Side-chain requirements for a nanobody against a DUF2857 domain-containing protein

A surface crowded with charges poses a particular problem for a binder, since each charged group it covers must give up water and find a suitable partner. The site considered here, on a DUF2857 domain-containing protein from Paraburkholderia, was such a surface: largely helical and rich in glutamate and aspartate, with arginine, histidine and aliphatic side chains among them. All structures and outcomes below were computed, and none was checked by experiment.

Target sequence: MLGDARSSALARDLLGAGALRVFVDADALQRRCELIERQWRDQDLLRAFVERQASIPMIRRFFRTATRATITQLRAELNVLAPTKPRALSRSGMDQLFDAWARLKDIGDLRERYLALHEQCDGRWSLATLFAALDADAGDRHPSSSHQESDHVRHAT

Starting nanobody sequence: QVQLVESGGGLVQAGGSLRLSCAASGFIGRIDTMGWYRQAPGKEREFVAAISSIIGKTYYADSVKGRFTISRDNAKNTVYLQMNSLKPEDTAVYYCAVKGLRAGGDAGYVNYWGQGTQVTVSS

Folding the sequences together gives this model.
């Protein structure tokens, strides 16, 4: 296969000589670009999950095409250890976590919401730990809507 | 040597606007999130707004939603906070914050804070 510089020079020469004509379907090009950008976004999010020690079950739930082999390779590439057994949080830790989670309710993509939660907790708990805590308790741990404006964001740090 | 240089603070009348800037320099490694916190007299430092490159989203405290806008110039490693419809309760020292994920086994963050810039909103 020709290198990028040689391929570019060849394409330029053929176009100038009239030996090559190119048709561009603008709608098809737009759709293909959007697909590629979504794929790049998904790859970026997957790397972010691996960097933050998400478990294999968590990654496979959110990244349908990810395999154990892909995840293991990414961990090695990024020099990240596999997460250990999720740590049980104290009652105080769970309260802080649910408060931070609630403040992030406007983030519709759960992958992004978990990444934001991890950051607001300043990396105190791995994604594996956060997922185990929130997914296991989803639906049962919603704070009642007591009208509390508090510094939960600062407590998450 | 990491430096965060804030600018744009000052005195403004209620209903007015200010634009804060924070330029990050000397940072080794990846900057994931840039944001603003504020501390009013007698209160604890509170979150105002943040912008994350990894998440690709902006975040705001409820008290400033609709009035403040955060933006980032990645080429300059600079974050801006446009503050509109300012109220006396917005009076505080505003701190730039930069967070980067530390490489290695544990997912920890390195946090850097600016010196702060005073914003005073008079009635």
């Amino acid at each position: 296969m020709l290198g990028d510089a040689r391929s570019s020079a060849l394409a330029r020469d053929l176009l100038g000589a009239g030996a090559l004509r190119v048709f561009v379907d603008a709608d098809a090009l737009q759709r293909r670009c959007e697909l590629i950008e979504r794929q790049w976004r998904d790859q970026d999010l997957l790397r972010a999950f691996v960097e933050r020690q998400a478990s294999i079950p968590m990654i496979r739930r959110f990244f349908r095409t990810a395999t154990r082999a892909t995840i293991t390779q990414l961990r090695a590439e990024l020099n990240v250890l596999a997460p250990t057994k999720p740590r049980a949080l104290s009652r105080s830790g769970m309260d802080q976590l649910f408060d931070a989670w609630a403040r992030l309710k406007d983030i519709g993509d759960l992958r992004e919401r978990y990444l934001a939660l991890h950051e607001q907790c300043d990396g105190r708990w791995s994604l594996a730990t956060l997922f185990a805590a929130l997914d296991a308790d989803a639906g049962d741990r919603h704070p009642s809507s007591s009208h509390q404006e508090s510094d939960h964001v600062r407590h998450a740090t | 040597q990491v430096q965060l240089v804030e600018s744009g603070g000052g005195l403004v009348q209620a209903g007015g606007s200010l634009r804060l800037s924070c330029a990050a320099s000397g940072f080794i490694g990846r900057i994931d999130t840039m944001g603003w916190y504020r501390q009013a007299p007698g209160k604890e430092r509170e979150f105002v707004a943040a912008i994350s490159s990894i998440i690709g989203k902006t975040y705001y405290a409820d008290s400033v939603k609709g009035r403040f806008t955060i933006s980032r110039d990645n080429a300059k490693n600079t974050v801006y906070l446009q503050m509109n419809s300012l109220k006396p309760e917005d009076t505080a020292v505003y701190y730039c914050a930069v967070k980067g994920l530390r490489a290695g086994g544990d997912a920890g963050y390195v946090n850097y804070w600016g010196q702060g810039t005073q914003v005073t909103v008079s009635s």

Residues are numbered sequentially along each chain rather than by an antibody scheme. In the starting model, R30 and D32 of the binder's CDR1 formed salt bridges with target E51 and R52, respectively. CDR2 lay against the target's A48 and E112 to A116, while CDR3 reached E51, R52 and the stretch from H118 to G123. Each trial altered the working design, meaning the best binder up to that point.

The first trial, K99L in CDR3, came out behind in the prediction. The lysine had packed against target E119 and formed a salt bridge with D122, whereas the variant could not be placed reliably on the target. Leucine offers no positive charge, which probably mattered beside these carboxylates.

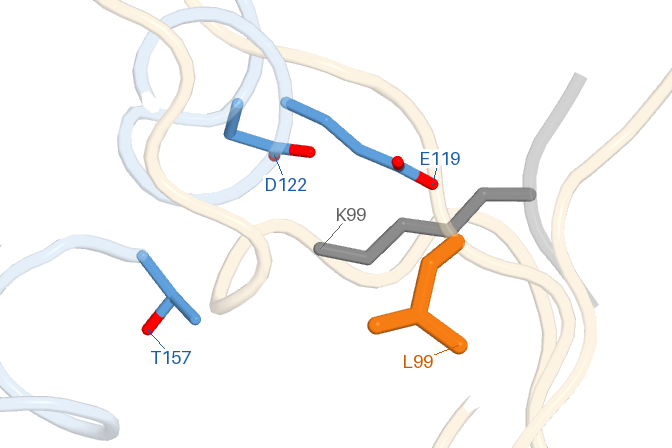
K99L overlaid on the earlier pose near E119 and D122, with the old side chain in gray, the new one in orange and target residues in blue. Dashes in these pictures mark polar contacts in a single prediction; some don't hold up in repeat predictions, and the text doesn't count them.

R30E in CDR1 was predicted to destabilize the complex, and no dependable pose emerged. Reversing the charge presumably turned the arginine's attraction to target E51 into repulsion.

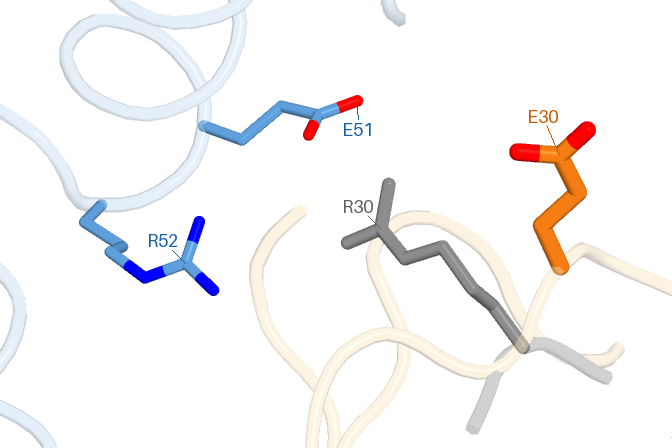
R30E beside target E51 and R52.

The combination of T33H, K57S, K99Y and Y109D also fell behind in the prediction, leaving the binding mode uncertain. Binder T33 had hydrogen-bonded to target E119, K57 had paired with E112, and Y109 had hydrogen-bonded to H118 while packing along H118, E119, D122 and G123. Removing lysines and adding an aspartate plausibly suited this acidic surface poorly, though no single substitution could be blamed.

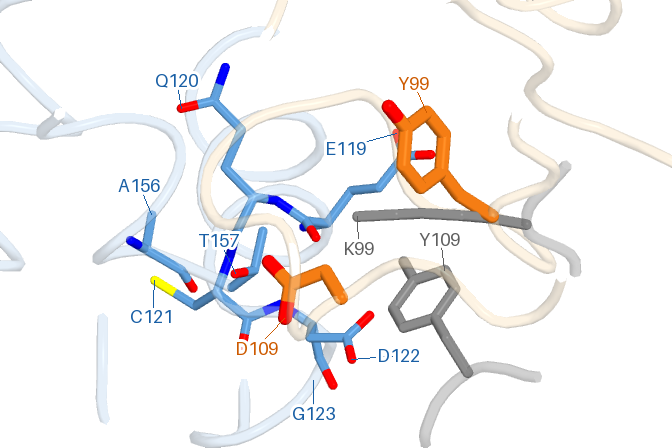
Y109D and K99Y overlaid on the earlier pose near target E119 to G123.

Together, I54S, G56S, L101M and Y109N were predicted to destabilize the complex. Binder I54 had rested on target A48 and L101 on E51 and R52, while G56 only grazed R41. The variant had no trustworthy pose, but small polar replacements for I54 and Y109 may have sacrificed useful packing.

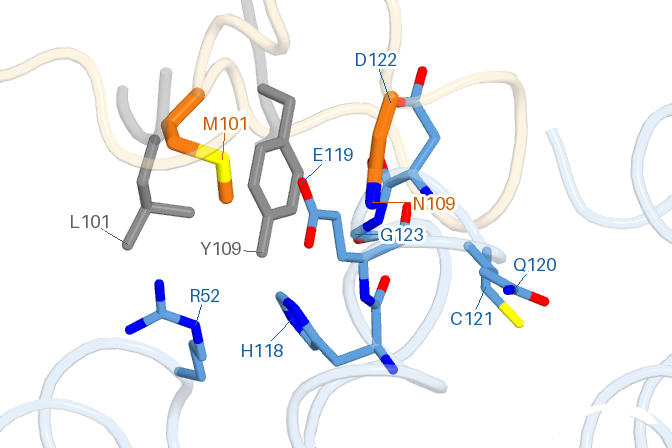
Y109N and L101M overlaid on the earlier pose near target R52 and H118 to G123.

D32E in CDR1 came out about level in the prediction and was not retained. The longer side chain preserved the salt bridge to target R52 but brought its charge close to E51, so it apparently offered no net advantage.

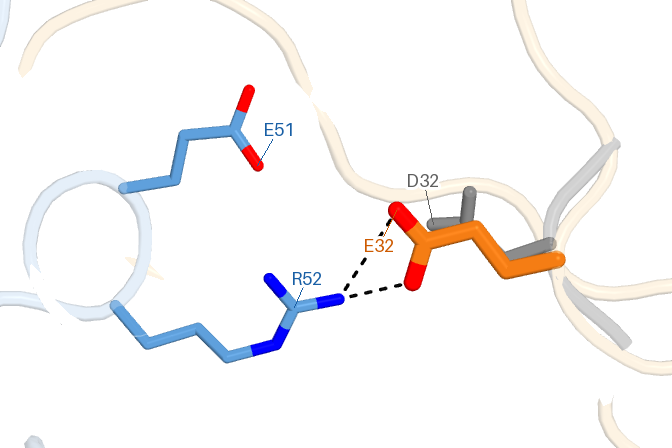
D32E beside target E51 and R52.

A variant carrying R30Y, T33Y, I54Q and L101K came out behind in the prediction, with its position on the target unresolved. It gave up the arginine that paired with target E51 and the small hydroxyl side chain at E119. It also made the hydrophobic residues facing A48 and R52 polar, so several explanations were possible.

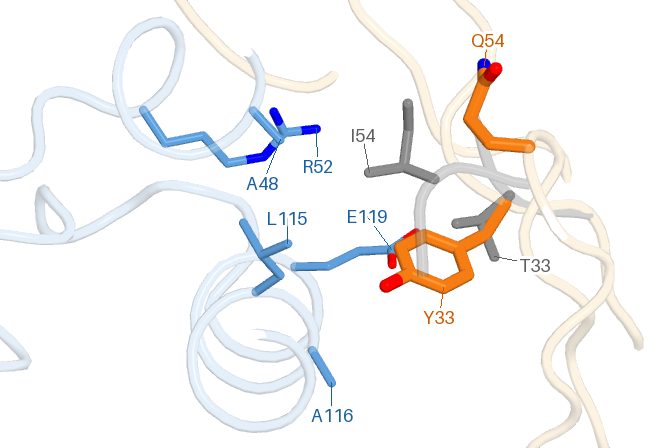
I54Q and T33Y overlaid on the earlier pose near target A48, R52, L115 and E119.

On its own, Y109W in CDR3 was predicted to destabilize the complex and yielded no reliable pose. Tryptophan is aromatic but bulkier and differently shaped, and it may have been unable to reproduce the tyrosine's hydrogen bond to target H118.

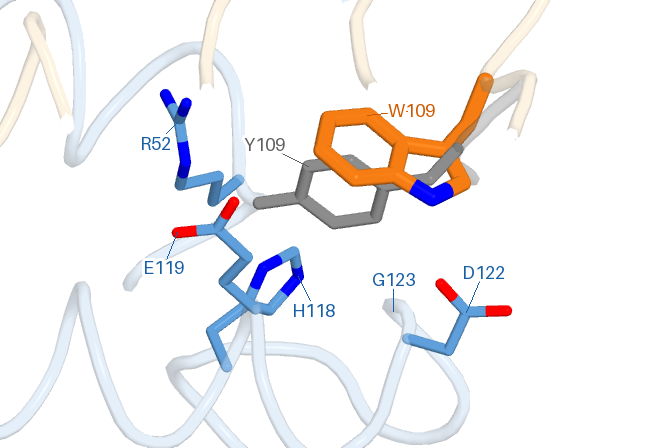
Y109W overlaid on the earlier pose near target H118, E119 and D122.

Pairing S52D with Y109F put the design behind in the prediction, again without a settled pose. Phenylalanine lacks the hydroxyl available to target H118, while aspartate introduced negative charge where the binder's S52 had brushed E119. Either could have been responsible.

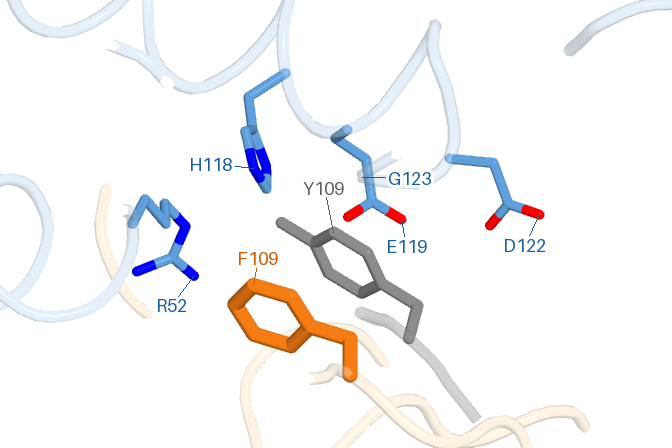
Y109F beside target H118, E119 and D122.

The set T33Y, I55F, L101E and G105W was predicted to destabilize the complex. Binder I55 had packed against target E112, L115 and A116, with a backbone hydrogen bond to R41, and G105 had lightly touched Q53, N79 and V80. No credible pose remained to show whether added bulk or a new carboxylate near E51 was at fault.

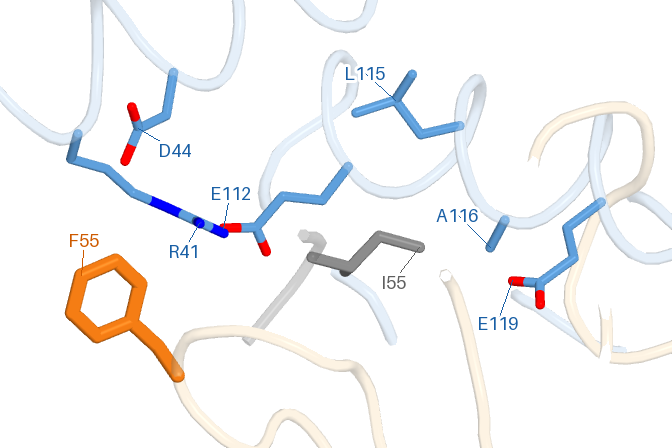
I55F overlaid on the earlier pose near target R41, E112, L115 and A116.

R30D, T33I, I55L and L101Y jointly came out behind in the prediction and could not be positioned with confidence. As with R30E, an acid replaced the partner of target E51. That might have been sufficient, and the other substitutions could not be judged separately.

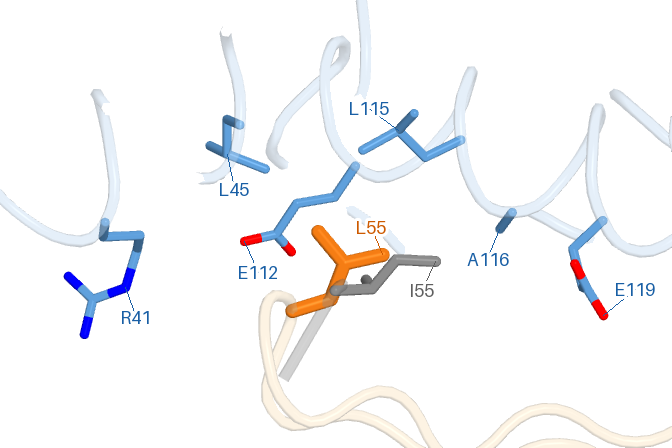
I55L beside target R41, E112, L115 and A116.

With Y109S alone, the prediction again placed the variant behind, and its pose was uncertain. Serine retains a hydroxyl but lacks the ring's reach and surface. Taken with Y109W, this suggested that target H118 and its neighbors suited the particular geometry of tyrosine.

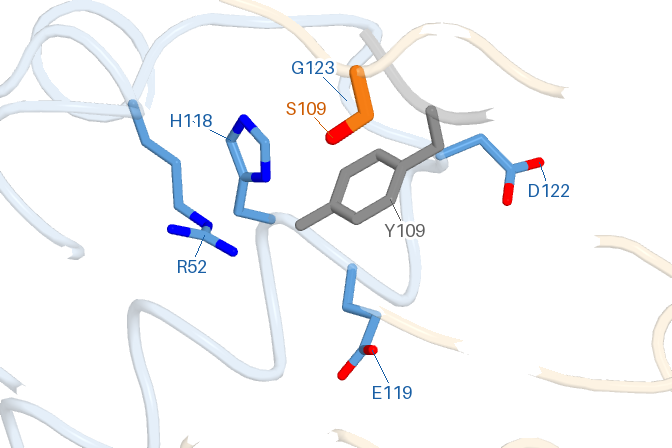
Y109S beside target H118, E119 and D122.

I55F and Y59F, both in CDR2, were together predicted to destabilize the complex. Both original residues had packed on target A116. A ring at position 55 may have crowded that helix, but without a reliable pose this could not be separated from the loss of the tyrosine hydroxyl.

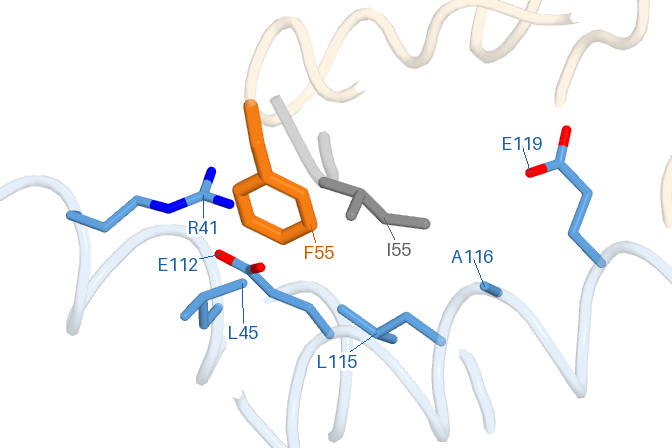
I55F overlaid on the earlier pose near target E112, L115 and A116.

K57Y in CDR2 came out ahead in the prediction and became the working design. The lysine's salt bridge with target E112 gave way to tyrosine packing on target I107. The pose shifted, and binder I55 lost its backbone hydrogen bond to R41 and its packing on L115 and A116. Covering a hydrophobic side chain was evidently worth more here than an ion pair that had to compete with water.

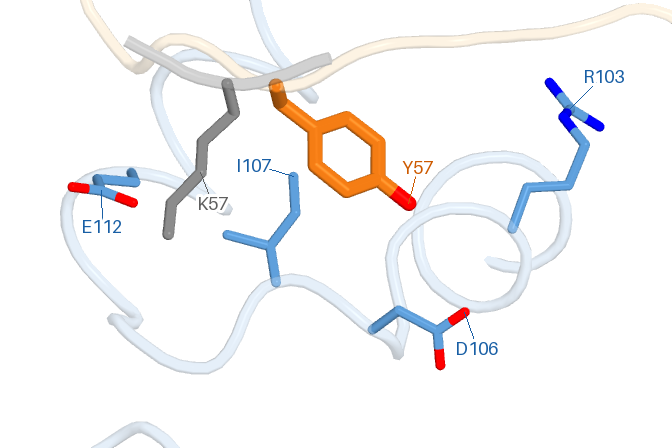
K57Y beside target I107 and E112.

Adding I54L and L101F was predicted to stabilize the complex, and both were carried forward. Binder I54 had by then been only loosely in contact, whereas L54 packed on target A48 and L115 and hydrogen-bonded through its backbone to R41. F101 kept the contacts with E51 and R52 and extended them to H118. As the pose shifted, binder I55 regained L115 and A116 and T33 regained its hydrogen bond to E119, although K99 lost a salt bridge with E119. Fuller packing was a likely cause, but neither substitution was tested alone.

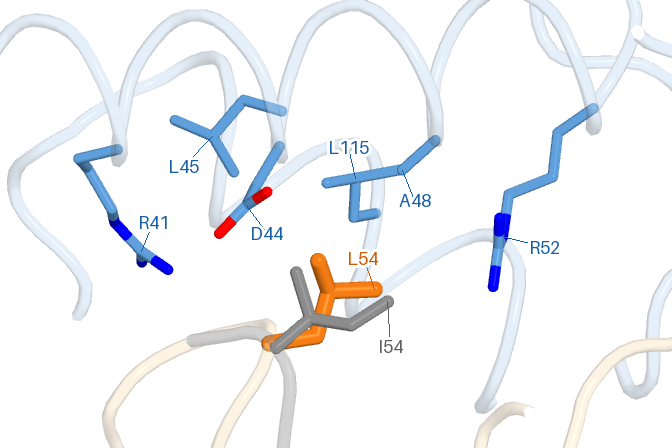
I54L beside target R41, A48 and L115.

T33K, F101W, G104L and Y109N together came out far behind in the prediction. W101 kept the phenylalanine's partners and L104 gained packing on target V80 and L81, but K33 scarcely reached E119. N109 merely grazed D122, forfeiting the tyrosine's packing and its hydrogen bonds to H118 and the E119 backbone. In the shifted pose, binder L54 left A48 and L115, and D32 approached the like-charged E119. The loss of Y109 was a plausible contributor, given the earlier trials.

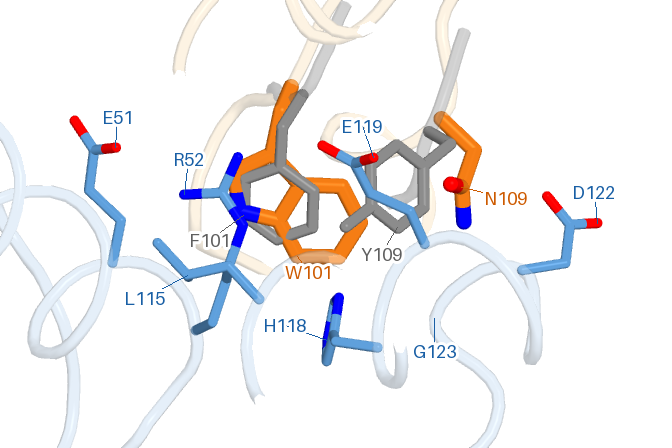
Y109N and F101W near target E51, R52, H118 and D122.

A107I in the binder's CDR3 was predicted to destabilize the complex. The alanine had no persistent target contact, while isoleucine packed on Q53. The added contact did not explain the result.

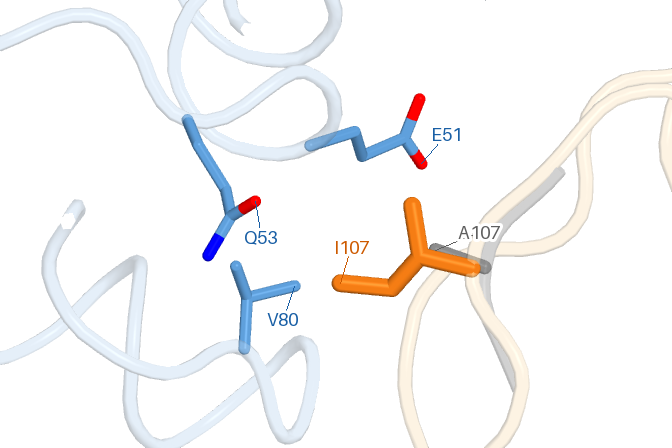
A107I near target E51, Q53 and V80.

The prediction placed I55Y, Y57H, F101V and A103R, made together, far behind, with no dependable pose. They enlarged the residue against target L115 and A116, shrank those against I107 and H118, and replaced an alanine that packed on E51. Disturbed packing in both CDR2 and CDR3 probably outweighed any attraction between the new arginine and E51.

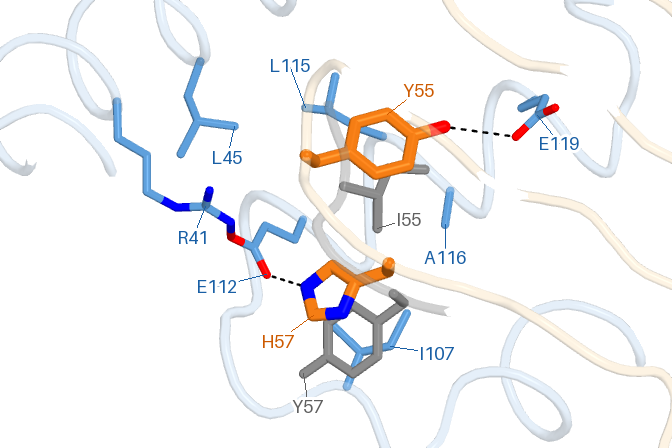
I55Y and Y57H near target I107, E112, L115 and A116.

D32N, T33V, G100Q and N111Y came out ahead in the prediction and were all retained. N32 gave up the salt bridge with target R52, and V33 packed on E119 in place of the threonine's hydrogen bond. Positions 100 and 111 had no steady contact before or after. Elsewhere, binder R30 gained a salt bridge with D44 and K99 a hydrogen bond to the E119 backbone. L54 moved from A48 and L115 to L45, and I55 lost L115. Removing a negative charge near an acidic surface may have helped, but the contacts did not single out a cause.

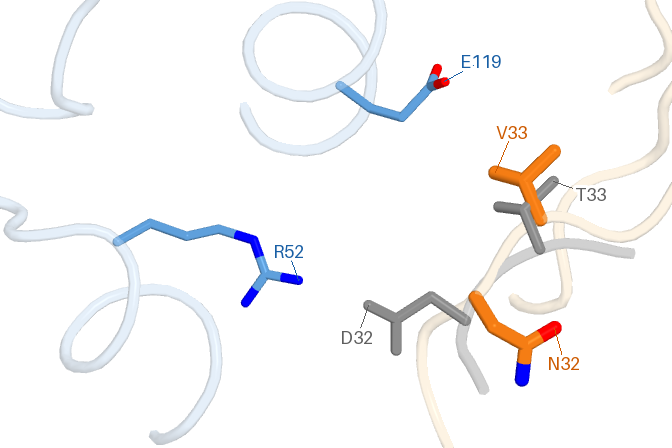
T33V and D32N near target R52 and E119.

This last variant was the best overall, coming out far ahead of the starting nanobody in the prediction, with a confidently modelled interface. It carried D32N, T33V, I54L, K57Y, G100Q, L101F and N111Y.

Final sequence: QVQLVESGGGLVQAGGSLRLSCAASGFIGRINVMGWYRQAPGKEREFVAAISSLIGYTYYADSVKGRFTISRDNAKNTVYLQMNSLKPEDTAVYYCAVKQFRAGGDAGYVYYWGQGTQVTVSS

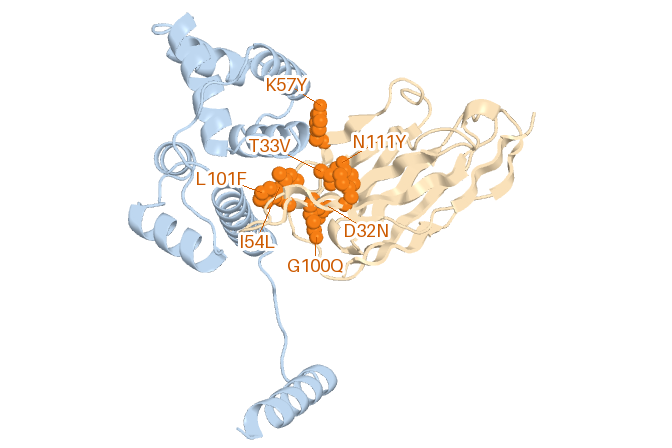
The final complex, with the target in pale blue, the binder in pale orange and side chains differing from the start as orange spheres.

Overall, the predictions favored positive charge at binder positions 30 and 99, where arginine finally paired with target D44 and lysine with E119 and D122. They favored tyrosine at 109, packing from H118 to G123 and hydrogen-bonding to H118, and tyrosine at 57 against I107. The remaining interface was carried by leucine at 54 on L45 and E112, phenylalanine at 101 on E51, R52 and H118, valine at 33 on E119 and alanine at 103 on E51, although none of these was tested in isolation. The predictions argued against an acid at 30, loss of the charge at 99, any tested replacement for Y109 and isoleucine at binder position 107. Aromatic residues at 55 also appeared only in variants that fell behind, though always alongside other substitutions.